The target is an HPt domain-containing protein from Desulfovibrionales, possibly a single domain of it: MTDPADTRPPINEAWLTRMRSTKPEFLAKLFEVFLEDEPRRITALGDAVCRADLEMVRYLAHSIKGAAATLGMERLCDASRELEHAAKDGQAEALAVQYTQVLGEMEAVFEVMRG

The starting binder is a nanobody, numbered sequentially along its chain: QVQLVESVGGLVQPGDSLRLSCAASGPVFIPPGAAWFRQVPGKEREFVSHISVKGRTNYADSVEGRFTISRDSAKRTVYLQMNTLAPEDTAAYYCAAVFFPVGPYVREEEVNSWGQGTLVTVSS

Backbone model:
């Protein structure tokens, strides 16, 4: 699951520190929306993986990648990109493994946002 | 779709231990997270335990300290070790696949797939 060489935090620390000091209310709203929206999206992604629905997997992974990129979530962004690529390349056997990585990175992000 | 199969339960005495297992099968899928629920006849199904994709565990207050959830990913199997069983633990136990619950206790509407259930009876 976790890449031993990947020492990046779940959310970019410099970005997070800056947002907390300069735009704390805006940051809180961003986190609230993310915490509210992403569980539904990642669950729908899991259903699509179970069906090997490559188009839906690609679409949902792309969406998570975009949200992660906007919020400095480099590890989640990379995991989502890999899942998107696996779906685009028709690699149905890789979908479950890549989805599990996305789930783990999402859990890590949620722990930071709630803690 | 995930197919979940619980081990055979059993009839035990108060104070006994019992280990339930739940094996996941199906085409191309790895269970992301798993939960156990139980249902006493005539009552609502209630949350027992959850293990997340990263291995974080949560327990209902009524079982914490007595029950342990664990996972063997290589065998695609989740376990519920039940110690110090009492008559109030008598129930049908269900394993459940859960992608991403919002809180520490899993809600039934968050369950993706259910096992058939297995009966555990603790004699009085």
């Amino acid at each position: 699951m976790t890449d031993p060489a990947d020492t990046r935090p779940p959310i970019n620390e410099a970005w997070l520190t800056r947002m907390r000091s300069t735009k704390p209310e805006f940051l809180a709203k961003l986190f609230e929306v993310f915490l509210e929206d992403e569980p539904r999206r990642i669950t729908a992604l899991g259903d699509a993986v179970c069906r090997a629905d490559l188009e839906m997997v690609r679409y949902l992974a792309h969406s998570i990648k975009g949200a992660a990129a906007t919020l400095g979530m480099e590890r989640l962004c990379d995991a989502s990109r890999e899942l998107e690529h696996a779906a685009k390349d028709g690699q149905a056997e890789a979908l479950a493994v890549q989805y599990t990585q996305v789930l783990g990175e999402m859990e890590a992000v949620f722990e930071v946002m709630r803690g | 779709q995930v197919q979940l199969v619980e081990s055979v339960g059993g009839l035990v005495q108060p104070g006994d231990s019992l280990r339930l297992s739940c094996a996941a099968s199906g085409p191309v899928f790895i269970p992301p997270g798993a939960a156990w629920f139980r249902q006493v006849p005539g009552k609502e199904r209630e949350f027992v335990s959850h293990i997340s994709v990263k291995g974080r565990t949560n327990y209902a207050d009524s079982v914490e300290g007595r029950f342990t959830i664990s996972r063997d990913s290589a065998k695609r199997t989740v376990y519920l070790q039940m110690n110090t069983l009492a008559p109030e633990d008598t129930a049908a136990y269900y394993c459940a696949a859960v992608f991403f619950p919002v809180g520490p206790y899993v809600r039934e509407e968050e369950v993706n797939s259910w096992g058939q259930g297995t009966l555990v009876t603790v004699s009085s």

Every structure and binding outcome here comes from computation rather than experiment.

Are the binder substitutions V53I and F100Q, made together, deleterious to binding of the target? Yes, they are predicted to be severely so. In the starting design, V53 in CDR2 rests on target L103, and F100 in CDR3 sits among target P39, I42, L103, M106, E107 and F110. The candidate has no reliable docked structure. Glutamine probably suits that largely nonpolar pocket poorly, though the bulkier isoleucine could also contribute. The starting design remains the parent sequence, the best so far, on which each candidate is built.

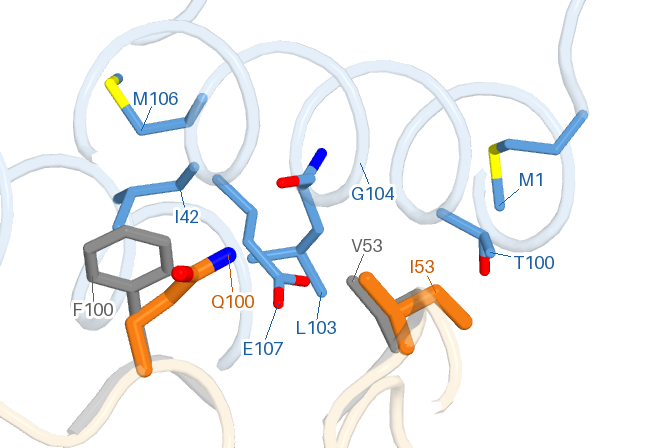
F100Q and V53I overlaid on the earlier pose near target I42, L103, M106 and E107, with old side chains gray, new ones orange and target residues blue. These views use one predicted model apiece and draw its polar contacts as dashes; the text goes by what most predictions agree on, which may be fewer bonds.

Should F100W go into the affinity-maturation round? No; it seems to undermine predicted binding badly, and the model cannot place the binder with confidence. Tryptophan keeps the aromatic character of F100 but is larger and carries a polar NH. The pocket between target P39 and F110 may therefore select for size and shape as well as hydrophobicity.

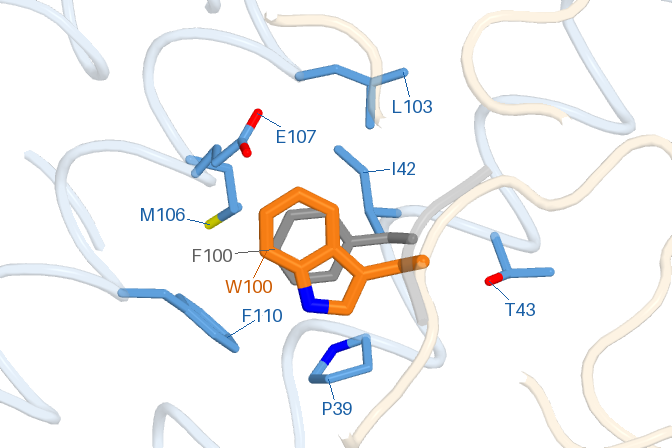
F100W with target P39, I42, L103, M106 and F110.

True or false: the S52H and K54Y variant binds the target less tightly than the parent sequence does. True, it is predicted to bind far less tightly. In the parent's CDR2, S52 hydrogen-bonds to target E107, while K54 lies against G104 and E107 and bonds to the latter through its backbone. No dependable pose emerges for the candidate. The new rings may crowd a loop that runs close to the target helix, but their effects cannot be separated.

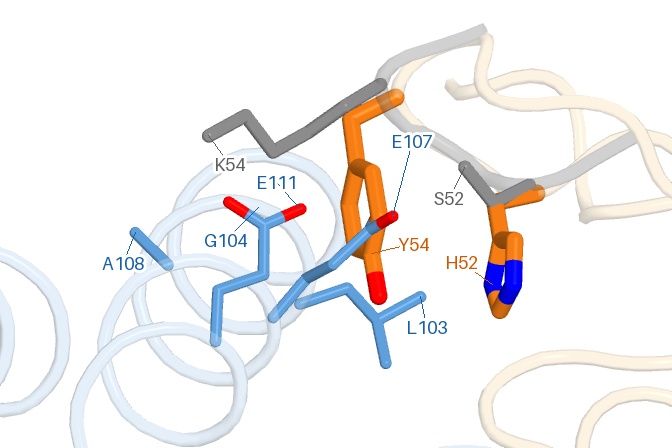
S52H and K54Y overlaid on the earlier pose near target G104, E107 and A108.

Do K54N and F100K together impair binding to the target? Yes, predicted binding is impaired, and the docking becomes uncertain. Asparagine offers less nonpolar surface than K54 presents to target G104 and E107. Lysine replaces the F100 ring with a flexible, charged chain, which would be costly to bury beside target I42 and M106. Either change could be responsible, and neither is kept.

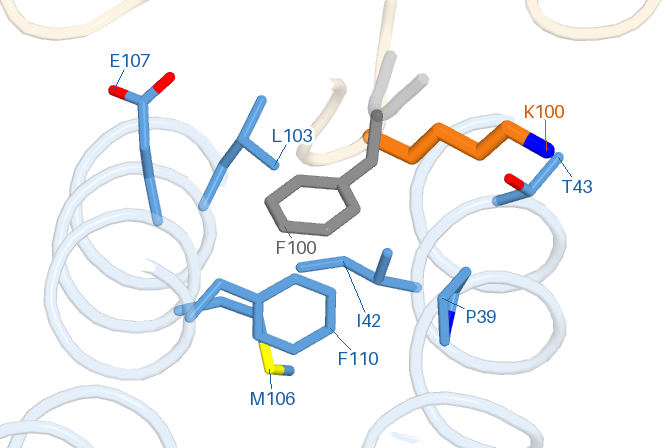
F100K with target I42, L103, M106, E107 and F110.

Is the K54L variant a weaker or stronger partner for the target? Stronger, the model suggests. Leucine retains the lysine's packing on target G104 and E107 and its backbone hydrogen bond to E107. Elsewhere, binder F29 gains contact with target V49 and Y99, and binder V53 with E107. The unchanged local contacts do not explain the gain, though a compact nonpolar side chain may help the binder settle against the helix. K54L enters the parent sequence.

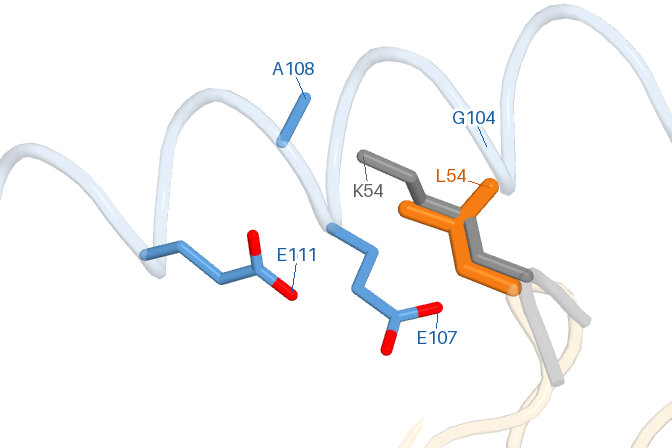
K54L with target G104, E107, A108 and E111.

Is F29Y deleterious to binding? Yes, according to the prediction. F29 in CDR1 covers target V49, C50, A96 and Y99, whereas tyrosine only grazes A96. Binder I30 moves in against target G46, C50 and Y99, but binder P32 and F100 lose contact with L103, and V53 with E107. The added hydroxyl may keep the ring from seating on this mostly nonpolar patch, with effects that spread across the interface. The parent keeps F29.

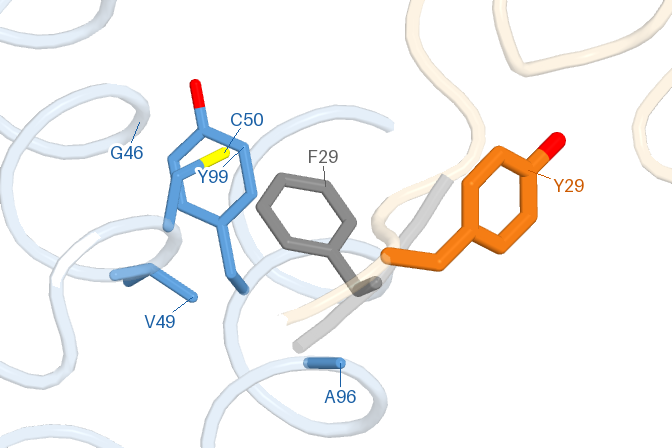
F29Y with target V49, C50, A96 and Y99.

Should R56K and F100I go into affinity maturation as a pair? No; together they sharply reduce predicted binding and leave no credible pose. R56 in CDR2 lies against target E111 and forms a salt bridge with it. Lysine keeps the charge but has less reach, while isoleucine keeps position 100 nonpolar but lacks the flat ring that fills the target's pocket. Both look conservative, yet at least one seems poorly tolerated.

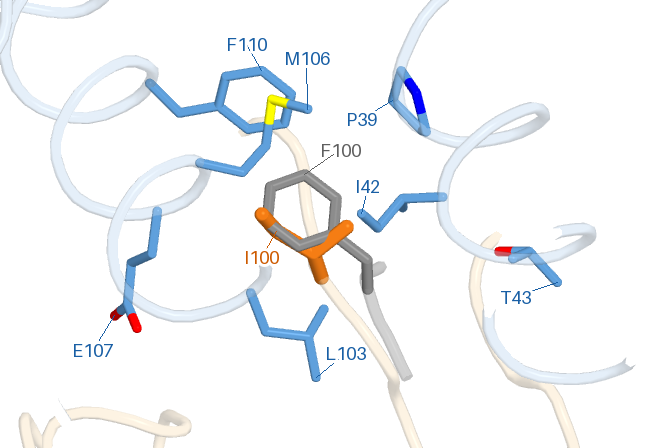
F100I with target P39, I42, L103, M106 and F110.

True or false: the N112R variant binds less tightly than the parent sequence does. False; it is predicted to bind more tightly. N112 in CDR3 makes a hydrogen bond to target D47. Arginine turns this into a salt bridge and also lays its long side chain against target T43. Complementary charge and added packing plausibly account for the improvement, and N112R is carried forward.

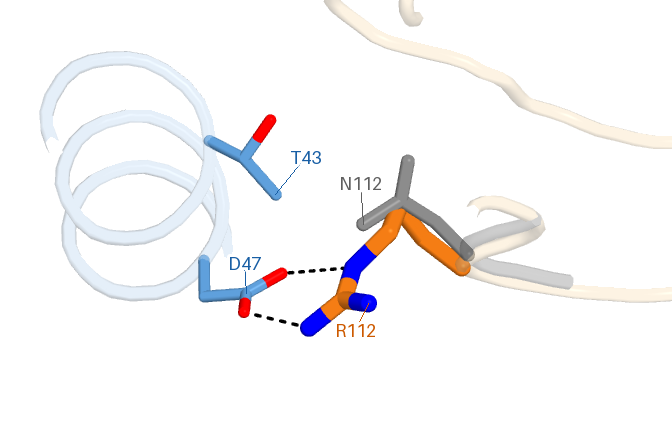
N112R with target T43 and D47.

Does combining V28W with F29N impair binding? No, it improves predicted binding. In the parent's CDR1, V28 only brushes target A92 and A96, while F29 occupies the patch formed by V49, C50, A96 and Y99. In the candidate, W28 takes over that patch and hydrogen-bonds to target T100 and the backbone of A96. N29 makes no lasting contact, and binder F99 loses its packing on target D47.

The aromatic anchor has in effect moved one position along the loop, and tryptophan adds polar bonding to a broad ring surface. The gain belongs to the pair, and both substitutions join the parent sequence.

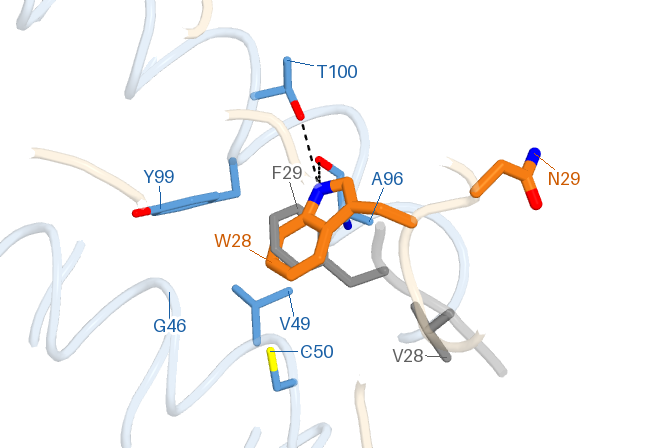
V28W and F29N, with the old binder overlaid on the new pose, near target V49, C50, A96, Y99 and T100.

Is the binder's R107S variant a weaker or stronger partner? Apparently neither, as modelled. This CDR3 position has no persistent contact with the target as either arginine or serine, which probably explains why removing a large charged side chain matters so little. The parent sequence stays as it is.

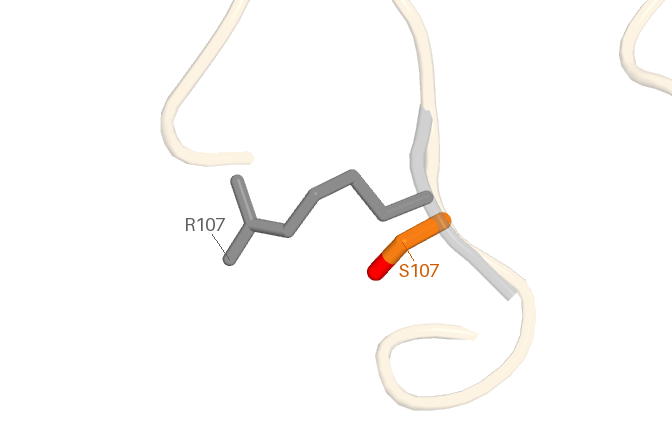
R107S, with no target residue close enough to be drawn.

Are L54V and R112K together deleterious? Yes, the predicted loss is large. L54 packs on target G104, E107 and A108 and makes a backbone hydrogen bond to E107, while the shorter valine hardly reaches G104 and E107. K112 preserves the salt bridge to target D47 but lacks arginine's contact with T43. The binder also shifts, and W28 loses target V49, Y99 and the bond to the A96 backbone. Nonpolar character and charge alone seem insufficient, although the loss cannot be assigned to either substitution.

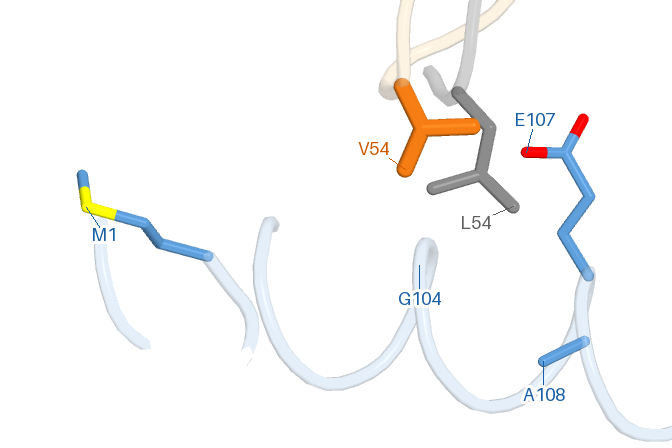
L54V with target G104, E107 and A108.

Should P27Q and V53S go into the maturation round? No; the combination is expected to weaken binding greatly, and it yields no trustworthy pose. P27 in CDR1 touches target C50, and V53 rests on L103 and E107. Glutamine would loosen a backbone that proline restrains, and serine would remove nonpolar surface beside L103. Either could unsettle the interface.

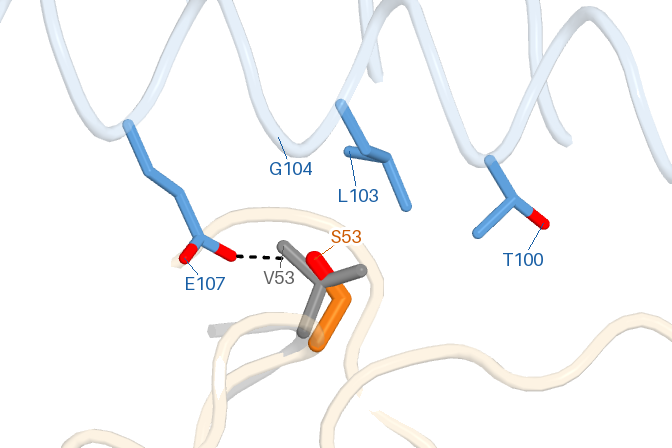
V53S with target T100, L103, G104 and E107.

True or false: the variant with binder substitutions R107S and E109S binds less tightly than the parent sequence does. False; predicted binding is roughly equal. Neither CDR3 position steadily engages the target before or after the change, so these opposite charges appear dispensable for recognition. With no clear gain, the pair is not adopted.

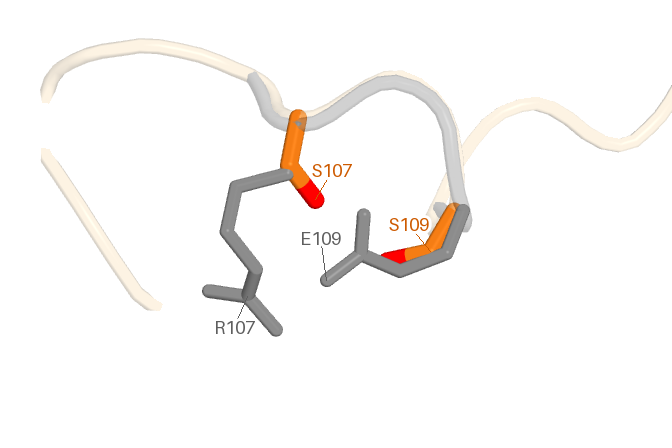
R107S and E109S, with no target residue near enough to show.

Do Y105V and R107S in the binder impair binding? No; computed binding is left essentially intact. Y105 in CDR3, like R107, makes no sustained contact with the target, and neither do the replacements. An aromatic ring apparently adds little when it has no target surface to lie on. The parent is unchanged.

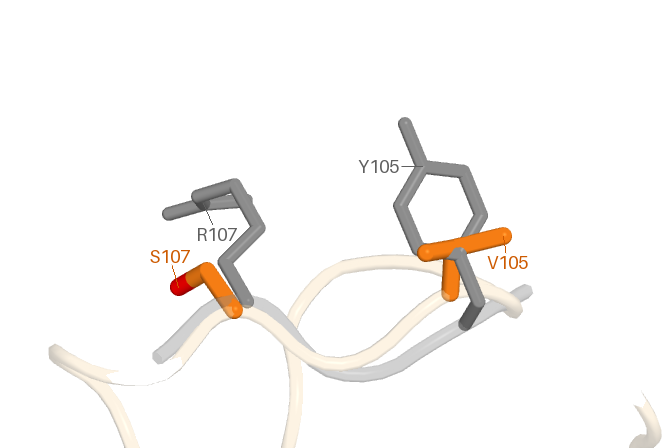
Y105V and R107S, without any target residue in drawing range.

Is the R112Q variant a weaker or stronger partner? Much weaker, the prediction indicates. Glutamine still hydrogen-bonds to target D47, as the original asparagine did, but gives up arginine's salt bridge and its packing on T43. This single substitution supports the inference that a long, positively charged side chain suits the site better than a neutral amide. R112 stays.

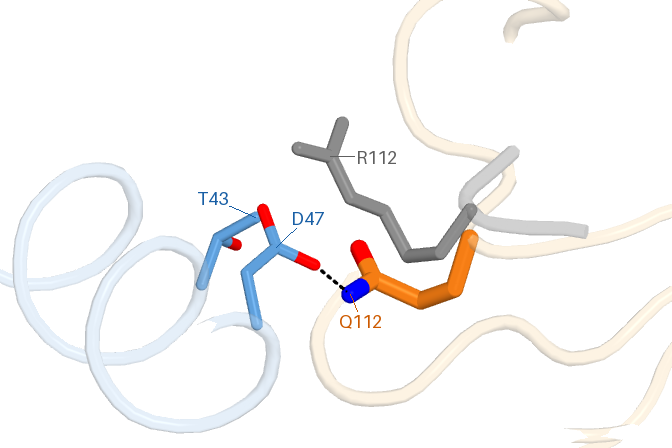
R112Q with target T43 and D47.

Are V53I and R56N together deleterious? Yes, heavily so in the model, which finds no convincing pose. In the current parent, V53 packs on target L103 and E107, and R56 forms salt bridges with E107 and E111. Short, neutral asparagine cannot reproduce that charge pairing, and isoleucine may crowd the helix. V53I has now appeared in two unfavorable pairs, but neither shows what it does alone.

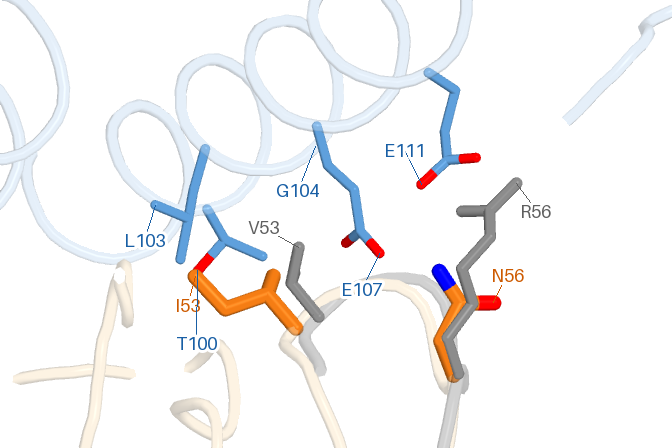
V53I and R56N overlaid on the earlier pose near target L103, E107 and E111.

Should the binder's Y105V and E109S go into affinity maturation? They are optional; predicted binding seems unaffected. Both positions lack steady target contacts with old and new side chains alike, consistent with this part of CDR3 lying outside the binding surface. They are not carried forward.

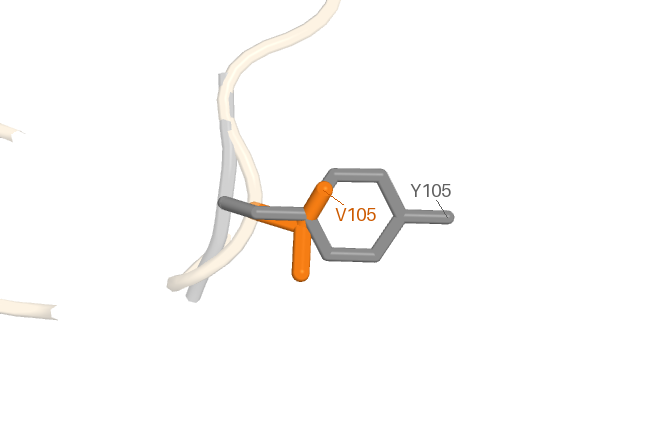
Y105V, with no target residue close enough to appear.

True or false: the W28V variant binds less tightly than the parent sequence does. True, its predicted binding is weaker. Valine touches only target C50, giving up tryptophan's packing on V49, A96 and Y99 and its hydrogen bonds to T100 and the A96 backbone. Because binder N29 is retained, this reversal shows that W28 itself contributes in this setting, probably by covering a patch that valine is too small to span. The parent keeps it.

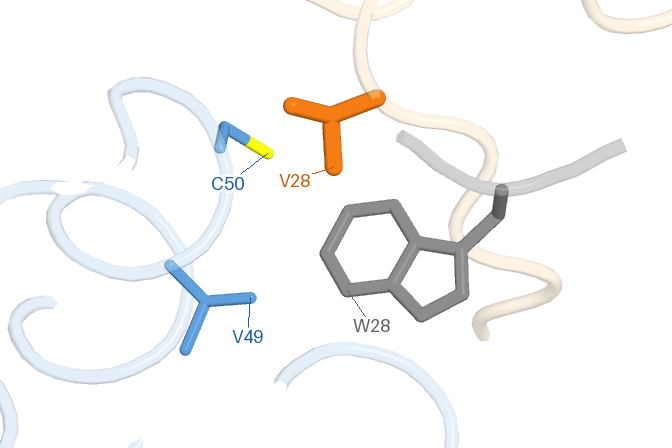
W28V, with the old binder overlaid on the new pose, beside target V49 and C50.

Does S52G impair binding? Yes, predicted binding is greatly impaired. Glycine removes the hydroxyl that hydrogen-bonds to target E107 and leaves only a faint contact there. Binder V53 gains a backbone hydrogen bond to E107, but W28 loses its packing on target Y99 and its bonds to A96 and T100. The small serine may help position the whole binder, so that its loss reaches as far as CDR1. S52 is retained.

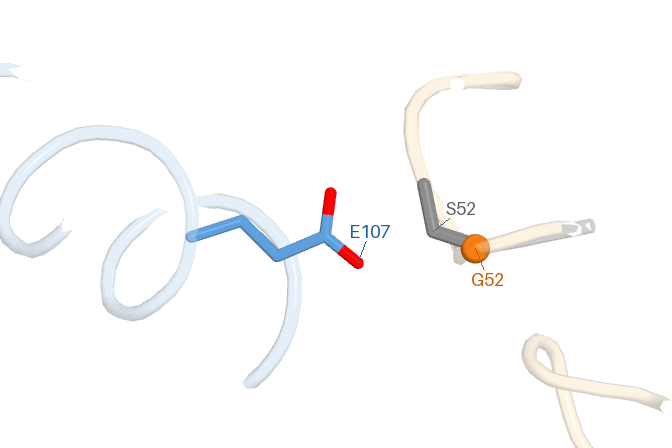
S52G with target E107.

The best design overall carries V28W, F29N, K54L and N112R. It has a confidently modelled interface and is predicted to bind far better than the starting design: QVQLVESVGGLVQPGDSLRLSCAASGPWNIPPGAAWFRQVPGKEREFVSHISVLGRTNYADSVEGRFTISRDSAKRTVYLQMNTLAPEDTAAYYCAAVFFPVGPYVREEEVRSWGQGTLVTVSS

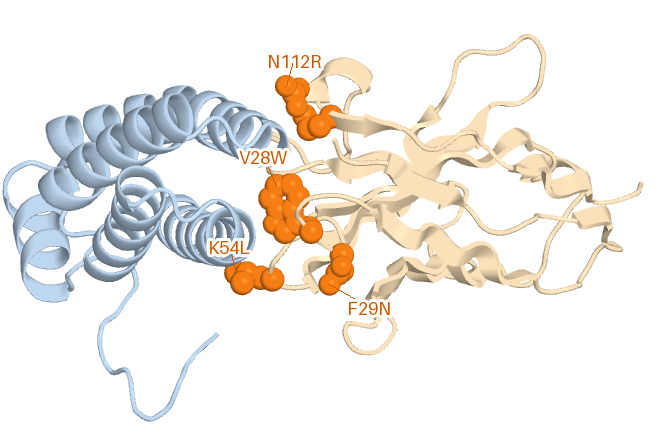
The final complex, with the target pale blue, the binder pale orange and side chains that differ from the start shown as orange spheres.

What does this target want from a binder? The predictions favor aromatic side chains at two sites on its helices. Phenylalanine at binder position 100 fills the pocket of target P39, I42, L103, M106, E107 and F110. Tryptophan at position 28, accepted together with N29, covers target V49, C50, A96 and Y99 and adds hydrogen bonds. Around them, binder P32, V53 and F99 pack on target L103, P27 on C50 and V102 on P39.

The target's acidic residues favor well-placed polar partners: the small hydroxyl of binder S52 for E107, arginine at 112 for D47 and nearby T43, and arginine at 56 for E107 and E111, although R56 is only changed in pairs. At binder position 54, leucine is favored over lysine for lying along target G104, E107 and A108.

The models argue against enlarging F100 to tryptophan, removing the S52 hydroxyl, shrinking W28, neutralizing R112, or adding a hydroxyl to F29 where it serves as the CDR1 anchor. Other replacements at 53, 54, 56 and 100 fare poorly in combinations and call for caution. Binder positions 105, 107 and 109 tolerate the substitutions tried but offer no predicted gain.